# Nanobody mutants against a Francisella winged helix-turn-helix protein

The target is a winged helix-turn-helix domain-containing protein from Francisella.

Target sequence: MNDHKVILDNQEIHLSKKEISILSYLVRHSGKLVMQNAILHEVWGDCYGDEVQYLRVYIGQLRKKFSACKKQPLIVTENAIGHRFIPAD

Starting nanobody, numbered sequentially along the chain: QVQLVETGGGLVQAGGSLRLSCAASGNISSIEDMGWFRQAPGKQRELVAAINSNGNRGYADSVKGRFTISRDNTKGSVYLQMNSLKPEDTAVYYCAAATRSDPAGYLSYWGRGTQVTVSS

Folding the sequences together gives this model.
């Protein structure tokens, strides 16, 4: 399956299925801290093995892809707790 | 390693203004994201504002239009201009930073905090 296209700040960004799932969940809770385990359950269901490491990688990839935007949204990460999506003004 | 020190807190009347400063030392060239958080007694710590190394900024809804975050990448400093202060802004304000060594943007460095008290 190829990347999905998402329009952010009038710019197309290609995201994988997992990236879209993670981002969609964070956006639904925009501005709020979303606990790490809540993201894992939402995106991976009952699988808790190595998914914490995968989540870190996907968050890093999302942050890198956002750096291509003029008005870059932010993902703010509190170590071992969770993540926040902050939309661009 | 990065050390962060906040200054500029204090007591102010509602409607007043304060400017918080956060000075970074150590490996400041490695700093990417910086932000301000606050924690009132008995409440969870909450994000106030964040800014990346490119100057993109984001704010909590409760402070939009009243607070402005800015930074000086050369000095590794971040600032929070707080206008139209309300009693509910009373909290300890913390500066935090993430470095390029964590691509996920973990805020690994925190200051000790500075108290802001807004009297009615």
């Amino acid at each position: 399956m190829n990347d999905h296209k998402v329009i952010l700040d009038n710019q197309e960004i290609h995201l994988s299925k997992k990236e879209i799932s993670i981002l969609s969940y964070l956006v639904r809770h925009s501005g709020k801290l979303v606990m790490q385990n809540a993201i894992l359950h939402e995106v991976w269901g009952d699988c808790y093995g190595d998914e914490v490491q995968y989540l870190r990688v996907y968050i890093g990839q999302l942050r890198k892809k956002f750096s291509a935007c003029k008005k870059q949204p932010l993902i703010v990460t509190e170590n071992a707790i969770g993540h926040r999506f902050i939309p661009a003004d | 390693q990065v050390q962060l020190v906040e200054t500029g807190g204090g007591l102010v009347q509602a409607g007043g203004s304060l400017r918080l400063s956060c000075a970074a030392s150590g490996n400041i060239s490695s700093i990417e994201d910086m932000g301000w958080f606050r924690q009132a007694p008995g409440k969870q710590r909450e994000l106030v504002a964040a800014i990346n190394s490119n100057g993109n900024r984001g704010y909590a809804d409760s402070v939009k239009g009243r607070f402005t975050i800015s930074r000086d990448n050369t000095k590794g400093s971040v600032y929070l201009q707080m206008n139209s202060l309300k009693p509910e802004d009373t909290a300890v304000y913390y500066c935090a930073a993430a470095t390029r060594s964590d691509p996920a943007g973990y805020l690994s460095y925190w200051g000790r905090g500075t108290q802001v008290t807004v009297s009615s």

All structures and mutation effects here come from computation, and none was measured experimentally.

1. Y106N, in CDR3, is predicted to boost binding. The binder's Tyr106 hydrogen-bonds to target Arg56 and lies against Arg56, Thr77 and Asn79. The smaller Asn106 keeps only the Asn79 contact, and framework Leu47 loses target Val76, so the contacts do not explain the gain. This mutant becomes the best design so far.

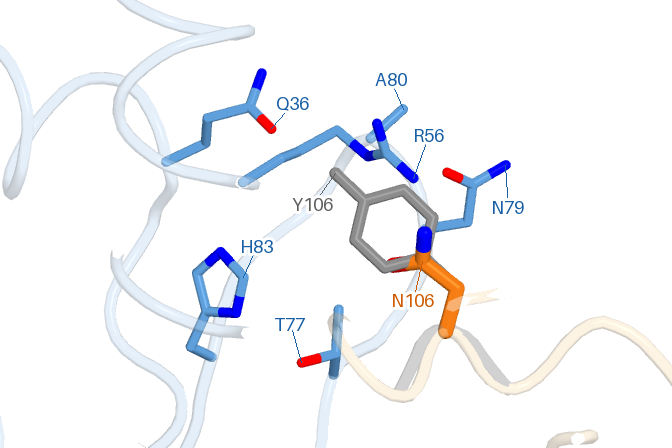
Y106N near target Arg56, Thr77 and Asn79, with the old side chain gray, the new one orange and target residues blue. The close-ups each come from a single predicted structure, whose polar contacts are dashed; the text counts only contacts that most of the models share.

2. N56R and Y59L in CDR2, with A104V in CDR3, are expected to hurt greatly. Beforehand, binder Asn56 hydrogen-bonds to the target's Lys70 backbone and rests on Gln72, while Tyr59 grazes target Ile86. Ala104 sits against target Ile59 and bonds to Thr77 through its backbone. The mutant has no reliable binding pose, so blame cannot be assigned, and it is dropped.

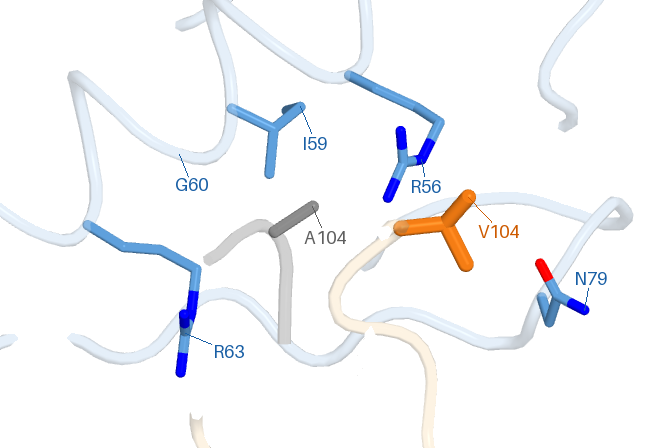
A104V laid onto the earlier design's pose, near target Arg56, Ile59 and Arg63.

3. With D33S in CDR1, N52D in CDR2 and G105T in CDR3, predicted affinity falls sharply. Binder Asp33 has a salt bridge to target Arg63, Asn52 hydrogen-bonds to Gln72 and leans on Leu74, and Gly105 skims Arg63 and Thr77. The mutant cannot be placed with confidence and is set aside. A lost charge pair, a lost amide donor or crowding at 105 could each contribute.

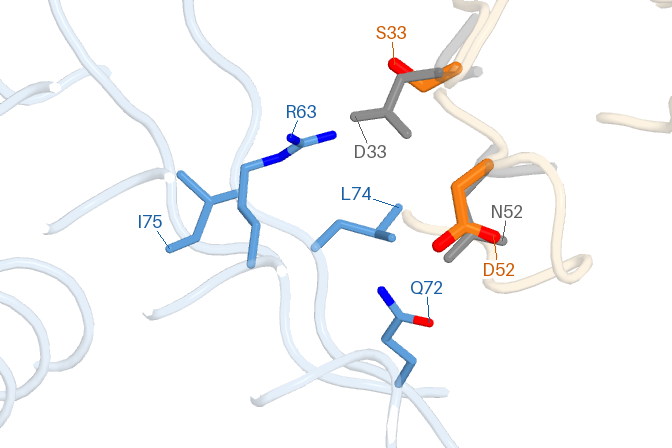
N52D and D33S on the earlier design's pose, with target Arg63, Gln72 and Leu74.

4. A50I and N56L in CDR2, plus N106S in CDR3, are predicted to be very damaging. Binder Ala50 lies just within reach of target Leu74 and Val76, where isoleucine may not fit. The other mutations remove the amides that meet target Lys70, Gln72 and Asn79. No dependable pose emerges to separate these effects, and none of the mutations is kept.

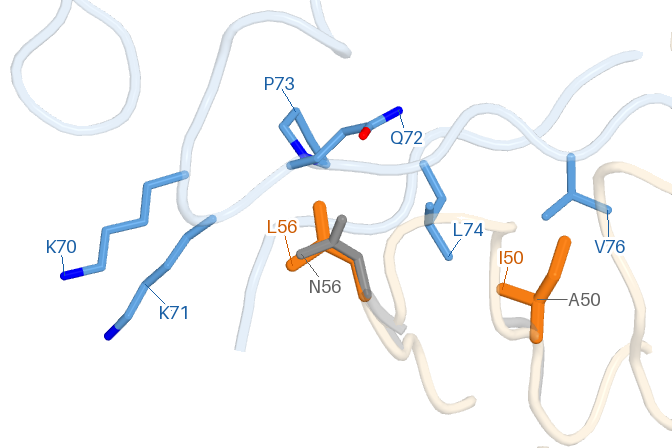
N56L and A50I on the earlier design's pose, beside target Lys70, Gln72, Leu74 and Val76.

5. D33V alone is predicted to diminish binding. The binder trades its salt bridge to target Arg63 for a faint touch on Val76. In CDR3, Leu107 gains contact with Val76, but Pro103 and Ala104 lose their backbone hydrogen bonds to Arg63 and Thr77, and Ala104 leaves Ile59. In this background the charge pair may help seat the loop. The best design so far is unchanged.

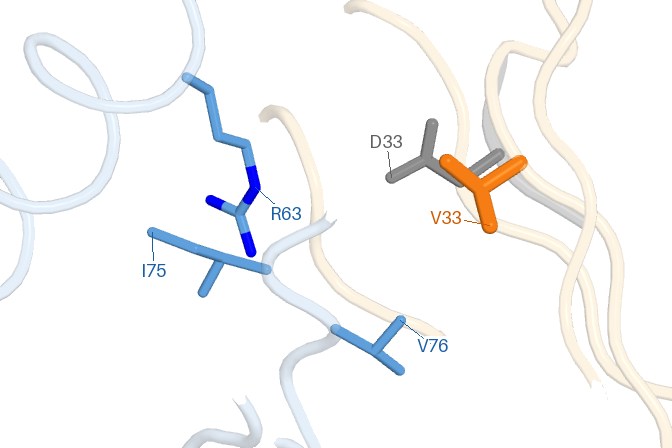
D33V with target Arg63, Ile75 and Val76.

6. S101D, in CDR3, is predicted to be tolerated, with essentially no change. Neither serine nor aspartate makes a lasting contact with the target, so the added charge probably has no partner. Ser101 stays.

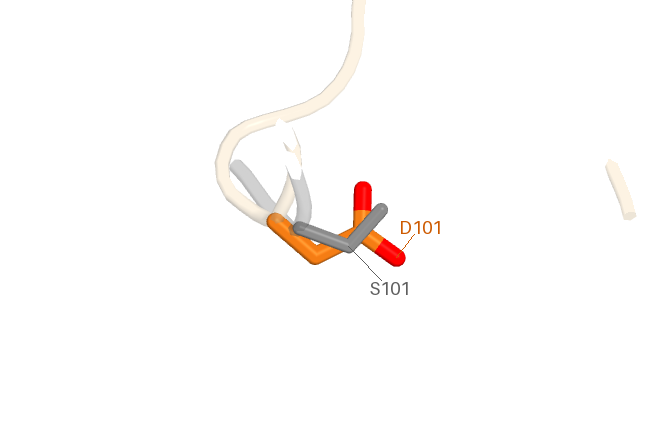
S101D, with no target residue close enough to be drawn.

7. D33V, R57G in CDR2 and R100Y in CDR3 are together predicted to be advantageous. Val33 again gives up the Arg63 salt bridge, lightly touching target Arg63, Leu74 and Val76. Binder Arg57 only brushes Leu74, Pro87 and Asp89, whereas Gly57 forms a main-chain hydrogen bond with the Asp89 backbone. Position 100 has no persistent contact before or after. Elsewhere, Gly105 pairs with the target's Thr77 backbone, Phe37 meets Arg84 and Leu107 meets Val76, although Ala104 leaves Ile59. Since D33V alone is expected to hurt, one or both companions probably compensate, but neither is isolated. All three carry forward in the new best design so far.

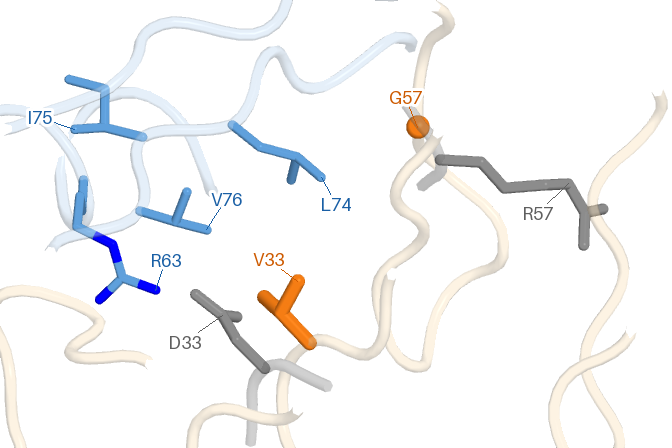
R57G and D33V near target Arg63, Leu74 and Val76.

8. Predicted affinity falls steeply with Y59H in CDR2 and P103L and N106K in CDR3. Binder His59 hydrogen-bonds to target Asp89, on which Tyr59 simply rests. However, Leu103 lacks the proline's backbone bond to Arg63 and only grazes target Arg56. Lys106 stays against Asn79 but loses the hydrogen bond Asn106 now makes to that residue's backbone. The CDR3 losses may outweigh the new bonds, and the mutant is discarded.

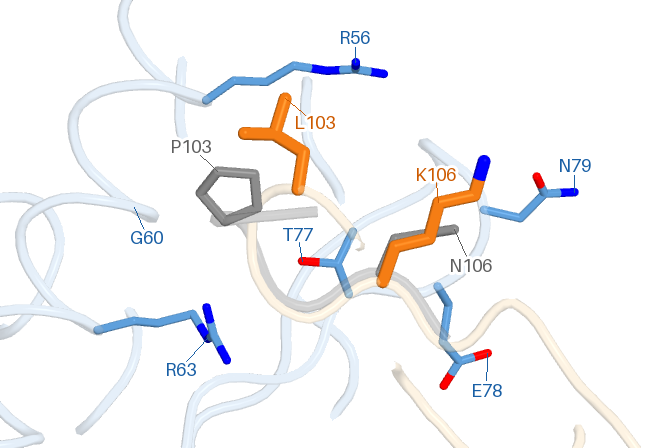
N106K and P103L with target Arg56, Arg63 and Asn79.

9. G105Y is expected to hurt badly. Binder Tyr105 keeps the backbone pairing with target Thr77 and lays its ring against Arg63. Meanwhile Arg63 loses its salt bridge with CDR1 Glu32 and its bond to the Pro103 backbone, and Ala104 loses its bond to Thr77. The bulky ring appears to disrupt a more valuable polar network, so Gly105 stays.

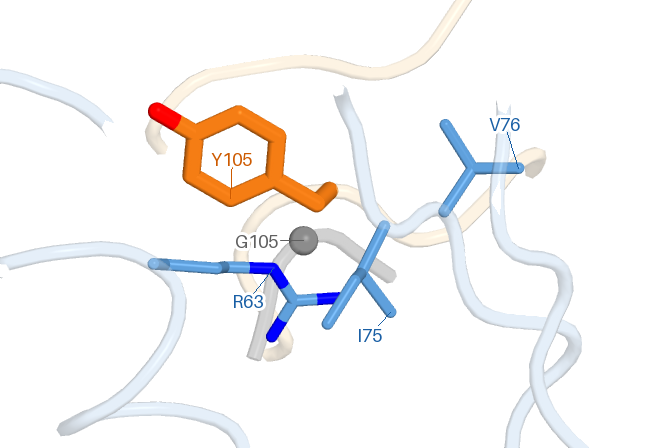
G105Y beside target Arg63, Ile75 and Val76.

10. E32I in CDR1, with D102E and P103F in CDR3, is predicted to diminish binding severely. The affected binder residues all meet target Arg63: Glu32 through a salt bridge, Pro103 through its backbone, and Asp102 only marginally. Disturbing them together may leave the arginine without partners, though the pose is too uncertain to tell. The mutant is not kept.

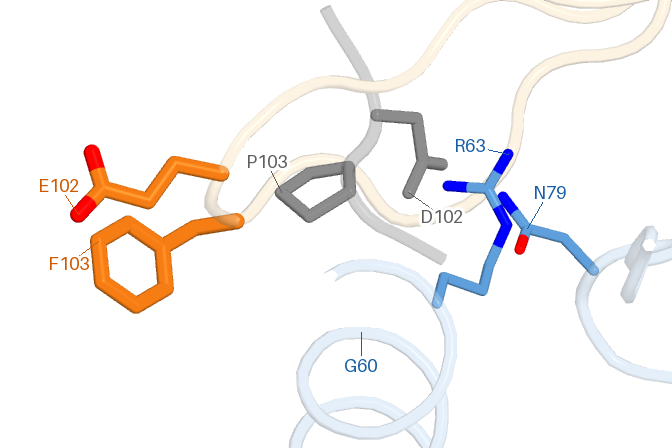
P103F and D102E on the earlier design's pose, near target Gly60, Arg63 and Asn79.

11. N56G is predicted to be damaging. Binder Asn56 lies against target Gln72, while glycine makes only glancing contact with Gln72 and Leu74. Neighbouring Gly57 gains a backbone pairing with Gln72, but this apparently cannot make up for the missing side chain. Asn56 is retained.

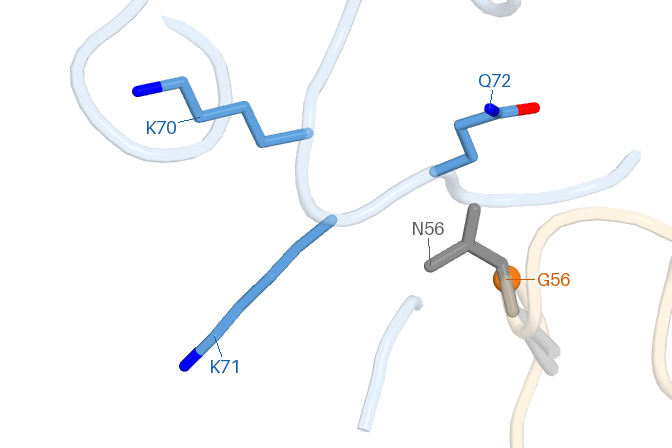
N56G with target Lys70, Lys71 and Gln72.

12. G57K is expected to make no real difference. Binder Lys57 keeps the main-chain hydrogen bond with target Asp89 and adds no salt bridge. That bond therefore seems not to require glycine, although the earlier Arg57 design lacks it. The best design so far keeps Gly57.

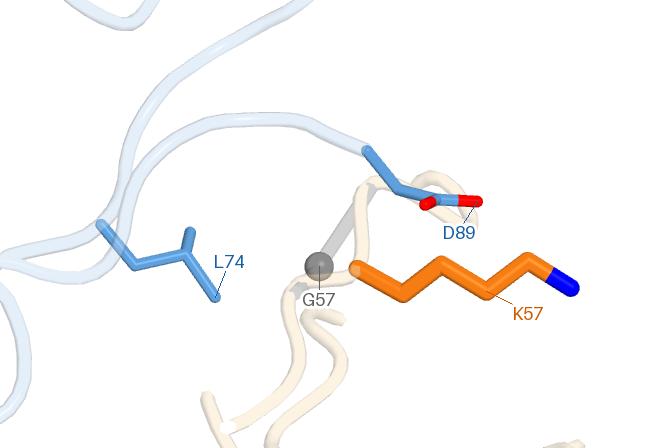
G57K near target Leu74 and Asp89.

13. For D102V, predicted affinity falls a long way. Binder Asp102, which forms a salt bridge with target Arg56 in the starting design, now only skirts Arg63 and Asn79. Such light contacts do not explain why the mutant has no credible pose. Aspartate may support the shape of CDR3 or complement the nearby arginines, and it stays.

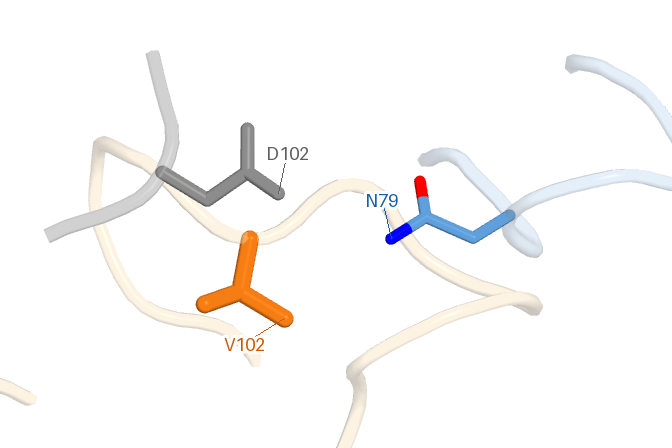
D102V on the earlier design's pose, next to target Asn79.

14. P103S is predicted to be highly damaging. Binder Pro103 hydrogen-bonds to target Arg63 through its backbone. Serine has the same carbonyl, yet the mutant finds no convincing pose. Proline's ring may hold the loop in shape, which would also fit the poor predictions for the mutants carrying Leu103 or Phe103. Pro103 is kept.

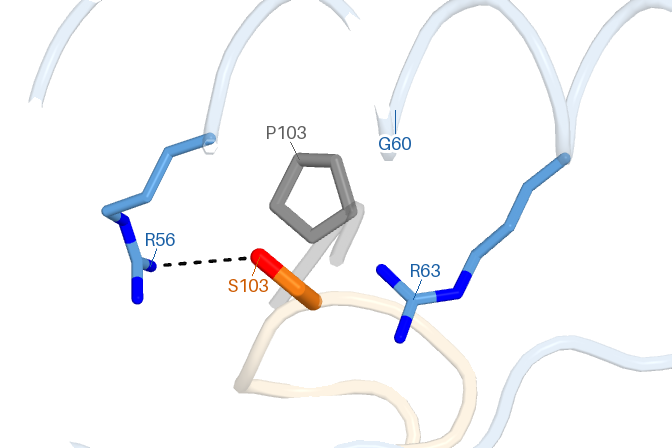
P103S with target Arg56, Gly60 and Arg63.

15. G58V, in CDR2, is expected to hurt considerably. Binder Gly58 passes close to target Ile86, Pro87 and Asp89, and with valine the pose becomes unreliable. A branched side chain may crowd this spot or distort the neighbouring backbone that pairs with Asp89. Gly58 remains.

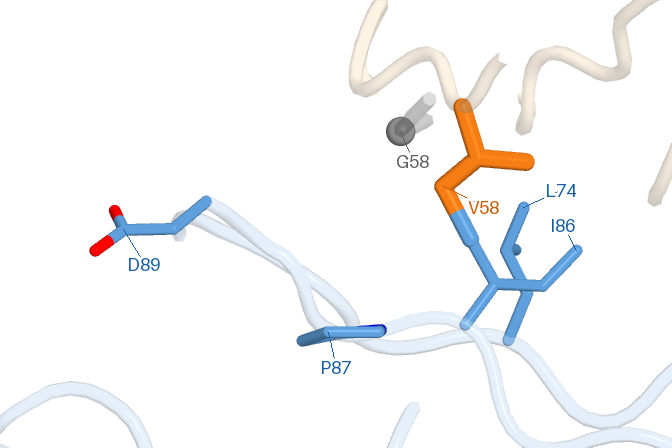
G58V on the earlier design's pose, near target Ile86, Pro87 and Asp89.

16. A104G is predicted to diminish binding greatly. Binder Ala104 bonds to target Thr77 through its backbone, as glycine could in principle, but the mutant has no well-defined pose. Losing the methyl group may make the loop too flexible. The earlier Val104 mutant also fares badly, though it carries other mutations. Ala104 stays.

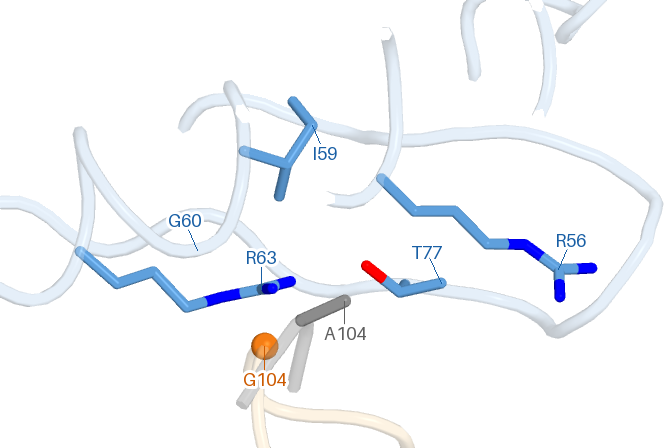
A104G on the earlier design's pose, with target Ile59, Arg63 and Thr77.

The best design overall is mutant 7, carrying D33V, R57G, R100Y and Y106N. It is predicted to bind far better than the starting nanobody, and its interface is modelled with confidence.

Final sequence: QVQLVETGGGLVQAGGSLRLSCAASGNISSIEVMGWFRQAPGKQRELVAAINSNGNGGYADSVKGRFTISRDNTKGSVYLQMNSLKPEDTAVYYCAAATYSDPAGNLSYWGRGTQVTVSS

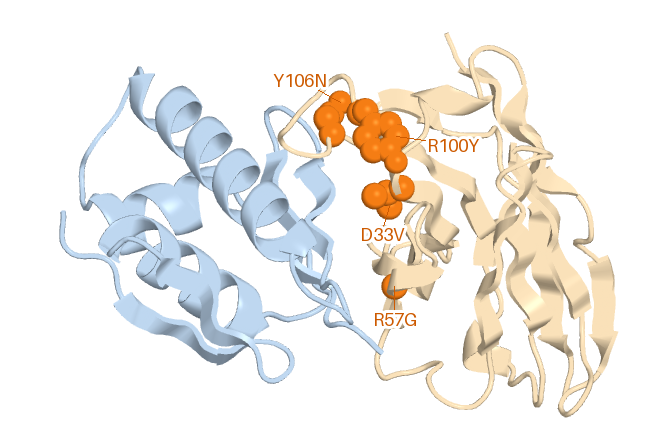
The final complex, with the target pale blue, the binder pale orange and side chains that differ from the start as orange spheres.

Against this target, the predictions favor a CDR3 whose backbone meets helical Arg63 and the strand residue Thr77. That means rigid Pro103, small Ala104 and Gly105, with acidic Asp102 just before them. Asparagine is preferred to tyrosine at 106, beside target Asn79, and hydrophobic Leu107 covers Val76 while pairing with the Thr77 backbone.

Around that loop, the favored design offers target Arg63 an acidic partner, Glu32, and target Glu78 a basic one, Arg45. Framework Phe37 and Leu47 supply nonpolar surface against target Arg84, with Leu47 also covering Ile86. In CDR2, the amides of Asn52 and Asn56 meet target Gln72, while Tyr59 and the backbone at 57 engage Asp89. Binder positions 57 and 101 appear to tolerate some change.

The predictions argue against bulk at binder positions 58 and 105, glycine at 56 or 104, and replacing Asp102 or Pro103. Valine at 33 is favored only in company with Gly57 and Tyr100.